Target, lysyl-tRNA ligase from Halobacteria (possibly a single domain): MTDLPDAEFDDDTGRALDELADVVEAGHGGEAIQSEIFETAREHDLDPGDLFTAGYRLFFDTDQGPKLGPFLAELDREFVVRRLRREG

Starting binder, a nanobody: QVQLVESGGGLVQPGGSLRLSCAASGFTIGDYVMAWFRQAPGKEREGVSWLIGSTGFRTYVDSVKDRFTISRHNANNTVYLQMNMLKPEDTAIYYCAAFDLSGDPVRRSAKTYWGQGTQVTVSS

A model of the two together, with the target as the first chain:
């Protein structure tokens, strides 16, 4: 039905994903993105594992994946930002 | 029609080696993220290795790092997993997967494709 995985995110997770998208849009490298996942989860009172799982759902339609920061840094940046914002 | 066909599985002794192949048709592997997953009896499917087709970037889970190597041959549209120093805990069905993460606005696909799997058994 949709091009995006059908994943349900609560408001805190959604805001965290949007903040992560801003970090990626700014052009940070893979290790910085990885560190920001932890920082963003903490800022939103989330378990970092839940934010990683949200990312894996968005990109792989799975609960598991590679080390996410360095992996996302190797993809097209505009696409990563769009996916994290759940825009396509 | 998109198809992923794994081959190369089998029975091997601990310390042995196997090379798995994943022949892809219906798409170009260079445009996809190719991956190997595995599922042992009674366990959830887990990722093993990923290769970004466009850049050649490769990564592995820690448990297979330095023992497994993902590679590709673009002319044959085939991805490989070289598995060395095999251990009994590597026993599983191994699946090839493809993820469209290219960002190409012309190609609209969020589809994930999976193969049928090939059995790897490591037994003393």
């Amino acid at each position: 039905m949709t091009d995006l995985p059908d994943a349900e995110f609560d408001d805190d997770t959604g805001r965290a994903l949007d903040e992560l998208a801003d970090v990626v849009e700014a052009g940070h490298g893979g290790e910085a993105i990885q560190s920001e996942i932890f920082e963003t989860a903490r800022e939103h009172d989330l378990d970092p594992g839940d934010l990683f799982t949200a990312g894996y759902r968005l990109f792989f339609d799975t609960d598991q994946g590679p080390k996410l920061g360095p992996f996302l840094a190797e993809l097209d940046r505009e696409f990563v930002v769009r996916r994290l914002r759940r825009e396509g | 029609q998109v198809q992923l066909v794994e081959s190369g599985g089998g029975l091997v002794q601990p310390g042995g080696s196997l090379r798995l192949s994943c022949a892809a048709s219906g798409f170009t592997i260079g445009d996809y993220v190719m991956a190997w997953f595995r599922q042992a009896p009674g366990k959830e499917r887990e990722g093993v290795s990923w290769l970004i087709g466009s850049t050649g970037f490769r990564t592995y889970v820690d448990s297979v790092k330095d023992r497994f190597t993902i590679s590709r041959h673009n002319a044959n549209n085939t991805v490989y997993l070289q598995m060395n120093m095999l251990k009994p805990e590597d026993t599983a069905i191994y699946y090839c997967a493809a993820f469209d993460l290219s960002g190409d606005p012309v190609r609209r696909s969020a589809k994930t494709y999976w193969g049928q799997g090939t059995q790897v058994t490591v037994s003393s």

Numbering runs sequentially along each chain, not by an antibody scheme. The site is a largely hydrophobic patch of target helices and a neighbouring loop. Binder Val33 rests on target Phe71, while binder Ile52 and Phe57 share target Phe71 and Glu74. Binder Trp50 covers target Phe60, Gly65 and Pro66. From CDR3, Phe99 meets target Phe60, and Leu101 meets target Phe59, Phe60, Leu75 and Phe79.

Every structure here, and every gain, loss or tie, is calculated rather than measured. Each trial makes substitutions in the best design so far and is compared with it.

## Trial 1: Position 33

What does Val33Phe do in CDR1?

Result: Predicted affinity is much lower. The ring keeps valine's contact with target Phe71 and adds Phe60, but may be too bulky to sit comfortably between them.

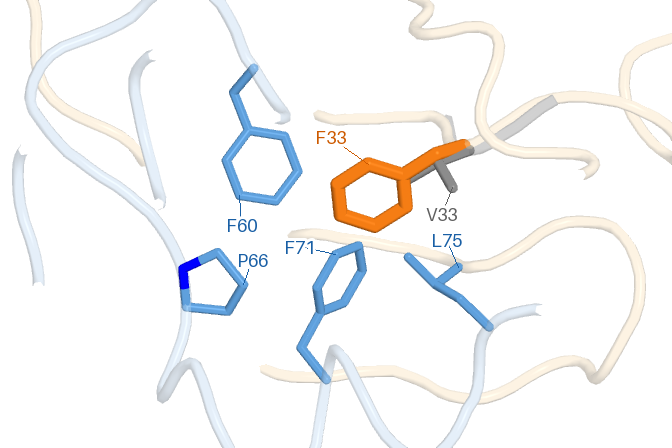
Val33Phe near target Phe60 and Phe71, with the old side chain gray, the new one orange and target residues blue. Here and below, any dashes link polar atoms that lie close in one sampled model; some don't hold up in repeat predictions, and the text doesn't count them.

## Trial 2: Two loops

How does Ile52Pro/Phe57Leu/Leu101Val/Ser102Glu fare across CDR2 and CDR3?

Result: Computed binding goes down, and the nanobody docks differently. Positions 52 and 57 leave target Phe71 and Glu74, while position 101 trades its hydrophobic pocket for target Gln64 and Gly65. No single substitution can be blamed.

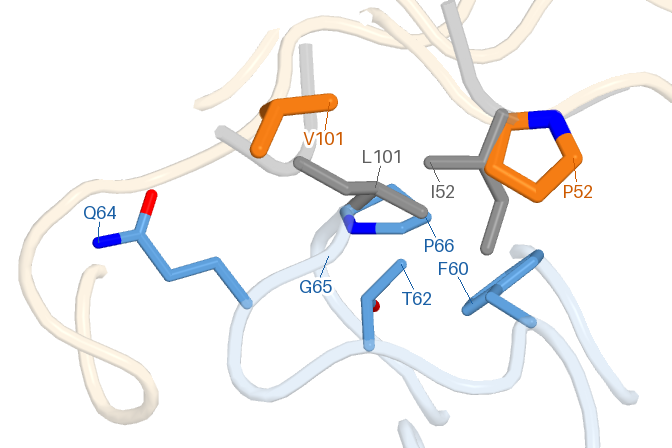
Leu101Val and Ile52Pro, superimposed on the earlier binder, near target Phe60, Gln64 and Gly65.

## Trial 3: Position 57

What happens with Phe57Lys in CDR2?

Result: Predicted binding is reduced. Phenylalanine lies against target Phe71 and Glu74, whereas lysine finds no lasting partner and the pose moves. A positive charge seems a poor substitute for the ring, even near a glutamate.

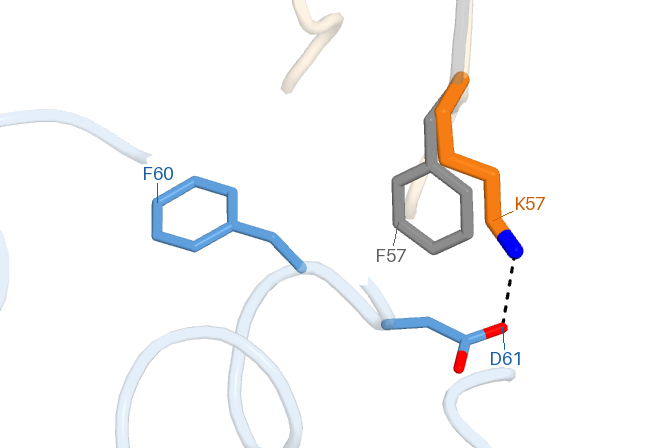
Phe57Lys, superimposed on the earlier binder, near target Phe60 and Asp61.

## Trial 4: CDR1 and CDR3

What comes of Asp31Asn/Phe99Val/Asp104Asn/Lys111Ile?

Result: The calculation favors the set, and all four carry forward. Val99 keeps the contact with target Phe60, Ile111 grazes target Asp61, and positions 31 and 104 remain uninvolved. The pose adjusts: binder Leu101 leaves target Phe60 but gains a backbone hydrogen bond to target Arg83, and framework Arg45 and Gly47 gain backbone bonds to target Gln64. Better seating may explain the gain, though the credit cannot be divided.

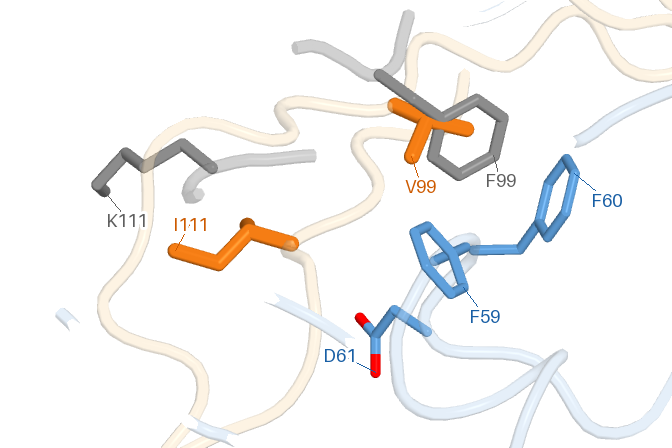
Phe99Val and Lys111Ile beside target Phe59, Phe60 and Asp61.

## Trial 5: Leucine at 57

What does Phe57Leu do on its own?

Result: Predicted affinity is far lower, and no reliable pose emerges. Leucine is hydrophobic too, but probably cannot match the flat ring against target Phe71 and Glu74.

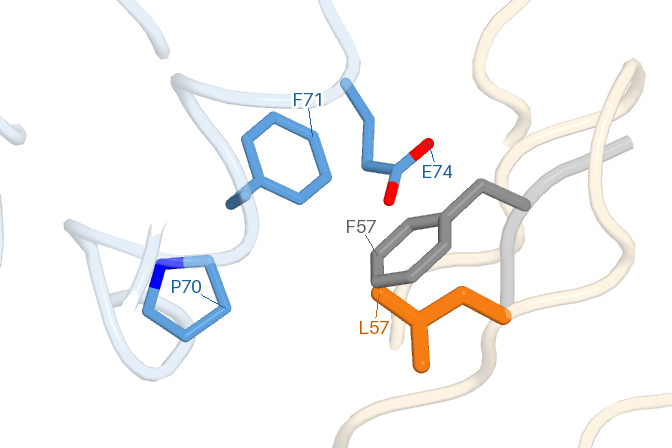
Phe57Leu with target Pro70, Phe71 and Glu74.

## Trial 6: Glutamine at 57

And the polar, uncharged option, Phe57Gln?

Result: Computed binding goes down sharply. With the complex too uncertain to interpret, we can only infer that an amide does not replace aromatic packing on target Phe71 and Glu74.

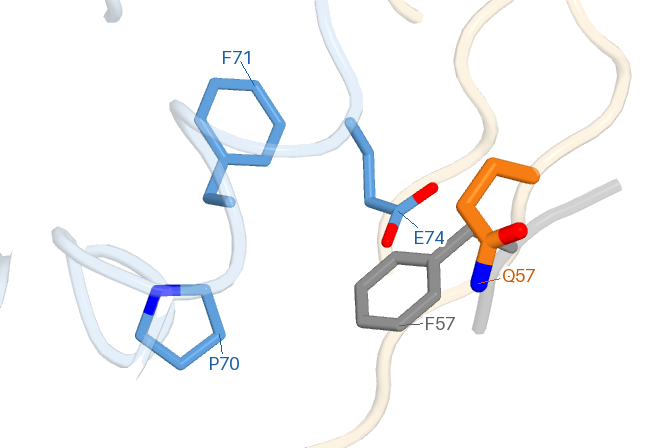
Phe57Gln with target Pro70, Phe71 and Glu74.

## Trial 7: Positions 58, 101, 106 and 112

How does Arg58Thr/Leu101Arg/Val106Ser/Thr112Val compare?

Result: It is strongly disfavored by the calculation. Of leucine's target partners, Phe59, Leu75, Phe79 and Arg83, Arg101 keeps only Phe79. Val112 lacks threonine's hydroxyl, and the hydrogen bonds to target Phe60 and Asp61 disappear, as do the framework bonds to target Gln64. Both a charge in a greasy pocket and the missing hydroxyl are plausible causes.

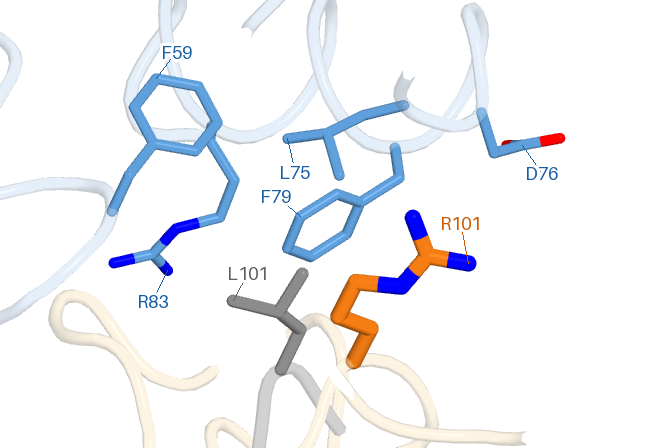
Leu101Arg among target Phe59, Leu75, Phe79 and Arg83.

## Trial 8: Position 102

What follows from Ser102Ala in CDR3?

Result: Predicted binding is improved, and Ala102 is kept. Serine only brushes target Arg83, whereas alanine bonds to it through the backbone. Dropping the hydroxyl may let the loop settle closer.

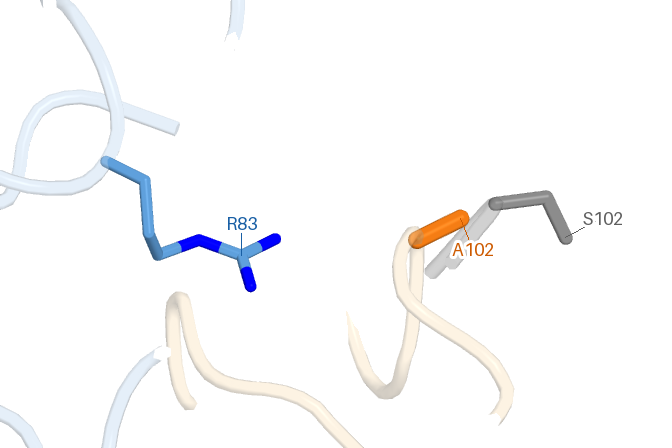
Ser102Ala beside target Arg83.

## Trial 9: Positions 55, 57, 106 and 109

What about Thr55Ala/Phe57Arg/Val106Arg/Ser109Asp?

Result: Predicted affinity is much lower, with no dependable placement. Charges replace three binder residues that pack on the target: Phe57 on Phe71 and Glu74, Val106 on Leu4, and Ser109 on Leu58. Any of them could contribute.

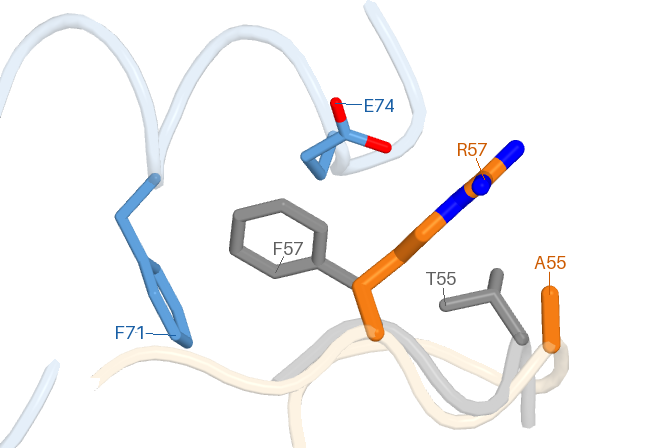
Phe57Arg and Thr55Ala, overlaid on the earlier pose, near target Phe71 and Glu74.

## Trial 10: Position 58

What does Arg58Thr do alone in CDR2?

Result: Predicted binding is essentially unchanged, and Arg58 stays. Neither side chain engages the target, which suggests that the other substitutions caused the loss in trial 7.

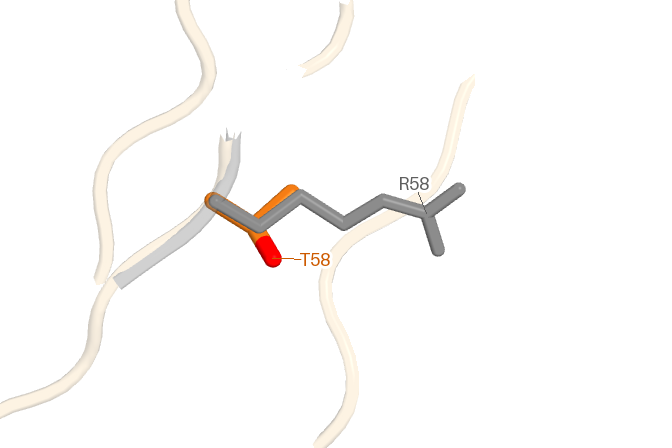
Arg58Thr, with no target residue near enough to draw.

## Trial 11: Along CDR3

How does Val99Phe/Asn104Arg/Arg107Ser/Ile111Pro perform?

Result: Computed binding goes down steeply. Phe99 still meets target Phe60, but Ser107 loses arginine's salt bridge with target Asp6, and Arg104 and Pro111 make only glancing contact. The pose moves, and binder residues 101 and 102 lose their bonds to target Arg83. The individual effects cannot be separated.

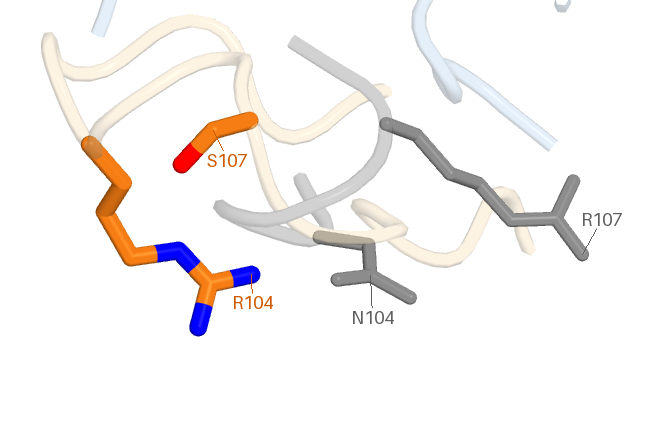
Arg107Ser and Asn104Arg, superimposed on the earlier binder, with no target residue near enough to draw.

## Trial 12: Positions 57, 101, 110 and 112

What is the effect of Phe57Ile/Leu101Met/Ala110Pro/Thr112His?

Result: The calculation strongly disfavors it and gives no trustworthy pose. All four original residues contact the target. Ala110, for example, pairs backbone to backbone with target Leu58, and proline, lacking an amide hydrogen, could disrupt that pairing.

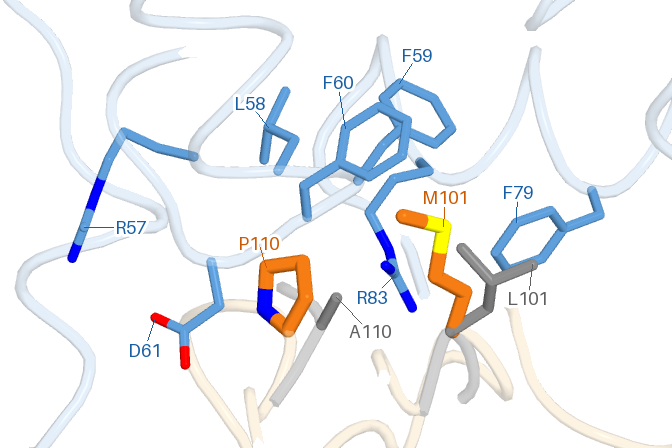
Ala110Pro and Leu101Met, overlaid on the earlier pose, near target Leu58, Phe59, Phe60 and Phe79.

## Trial 13: Position 110

What do two extra methyl groups do in Ala110Val?

Result: Predicted binding is greatly reduced. Valine still touches target Phe59 and Phe60, but the backbone bond to target Leu58 goes, along with the bonds from binder residues 101 and 102 to target Arg83. The branched side chain probably props the loop away from the surface.

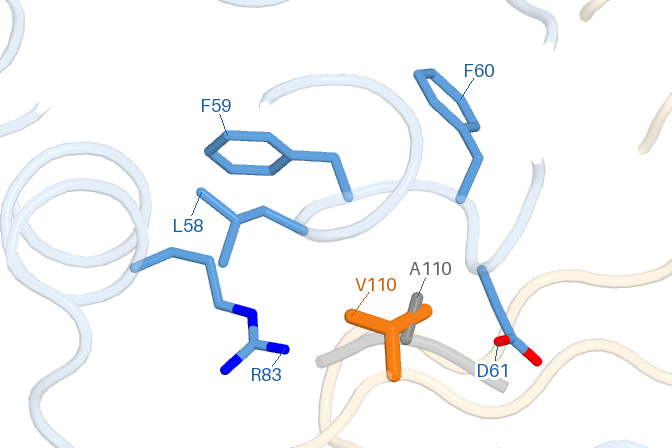
Ala110Val against target Leu58, Phe59 and Phe60.

## Trial 14: Position 50

How does Trp50Met fare in CDR2?

Result: Predicted affinity is far lower. Methionine keeps target Phe60 and Pro66 but exchanges Gly65 for Phe71. As the pose slides, binder Phe57 leaves target Phe71, and binder Glu44 approaches the like-charged target Asp63. The broad indole appears to help set the docking position.

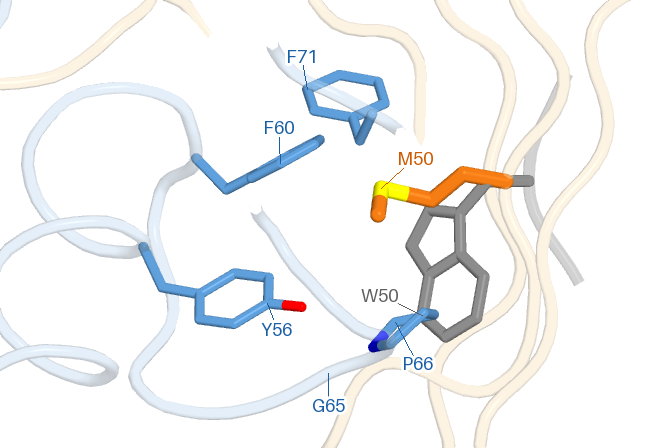
Trp50Met with target Phe60, Gly65, Pro66 and Phe71.

## Trial 15: Methionine at 57

What does Phe57Met bring?

Result: Computed binding goes down a long way. Methionine retains target Phe71 and Glu74 and adds Pro70, yet the pose shifts, costing the binder its Val99 contact with target Phe60 and its Leu101 bond to target Arg83. A rigid ring may hold the orientation better than a flexible chain.

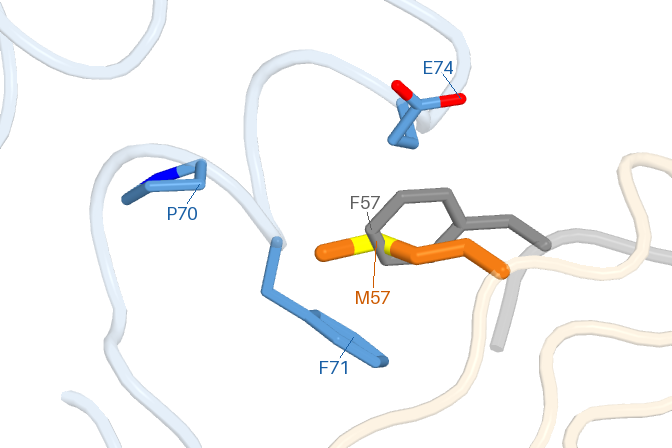
Phe57Met against target Pro70, Phe71 and Glu74.

## Trial 16: Position 103

What happens with Gly103Pro in CDR3?

Result: Predicted affinity is higher, and Pro103 carries forward. Neither residue makes lasting contact with the target. However, binder Arg107 gains hydrogen bonds to the backbone of target Leu4 and Pro5, and binder Arg108 bonds to target Asp6, while Ala102 loses its bond to target Arg83. Proline may stiffen the loop in a shape that suits the target's N-terminus.

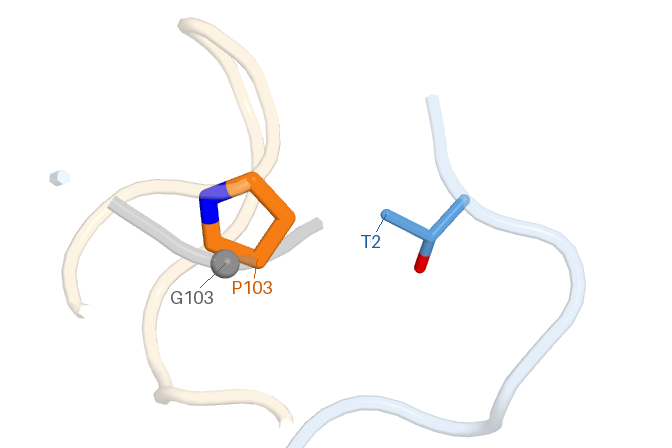
Gly103Pro near target Thr2.

## Trial 17: Positions 50, 52, 107 and 109

What comes of Trp50Asp/Ile52Trp/Arg107Glu/Ser109Trp?

Result: Predicted binding is severely reduced, and the pose is uncertain. Aspartate replaces the indole on target Phe60, and glutamate replaces an arginine beside the acidic target Asp6. Tryptophans displace Ile52 from target Phe71, Glu74 and Leu75, and Ser109 from its bonds to target Asp6 and Ala7. Each could plausibly hurt.

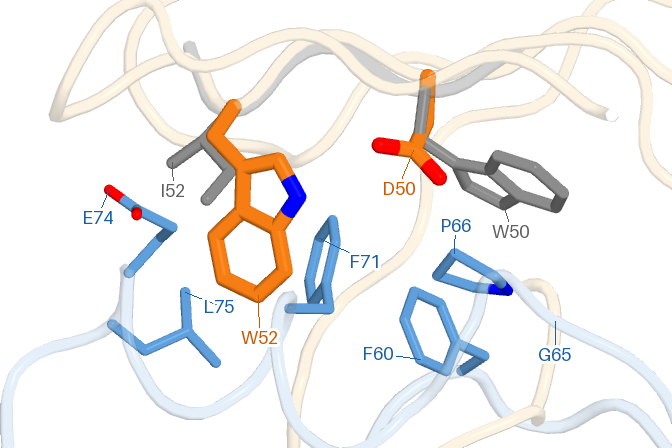
Ile52Trp and Trp50Asp, overlaid on the earlier pose, near target Phe60, Pro66, Phe71 and Glu74.

## What this target wants

The overall best design, from trial 16, carries Asp31Asn/Phe99Val/Ser102Ala/Gly103Pro/Asp104Asn/Lys111Ile. Its interface is confidently modelled, and its predicted affinity is far higher than at the start.

Final sequence: QVQLVESGGGLVQPGGSLRLSCAASGFTIGNYVMAWFRQAPGKEREGVSWLIGSTGFRTYVDSVKDRFTISRHNANNTVYLQMNMLKPEDTAIYYCAAVDLAPNPVRRSAITYWGQGTQVTVSS

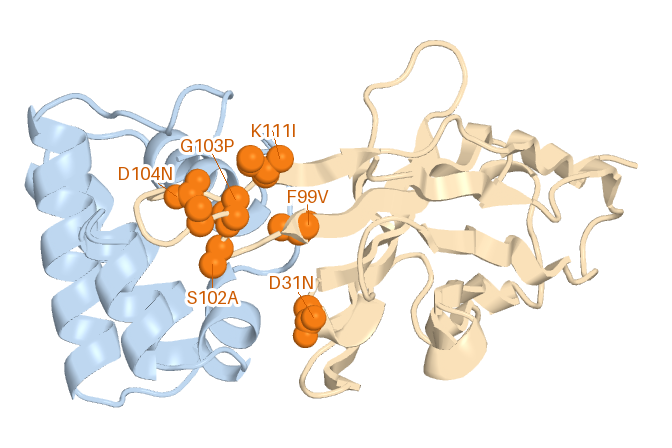
The final complex, with the target pale blue, the binder pale orange and the substituted side chains as orange spheres.

The predictions favor aromatic side chains at binder positions 50 and 57: tryptophan over target Phe60, Gly65 and Pro66, and phenylalanine by target Glu74. They favor compact residues at Val33, against target Phe71, and at Ala110, where the backbone pairs with target Leu58. Binder Ile52, Val99 and Leu101 complete the hydrophobic contact, although they were only varied in groups.

Around this core, the modelled interface is polar. Binder Arg107, Arg108 and Ser109 engage the target's N-terminus around Asp6, Thr112 bonds to target Phe60 and Asp61, and the framework backbone holds target Gln64. Ala102 and Pro103 are favored, apparently for shaping CDR3.

The calculations argue against extra bulk at 33 or 110 and against losing the ring at 50 or 57. Less directly, they also warn against putting charges into the hydrophobic patch or removing the positive charge near target Asp6.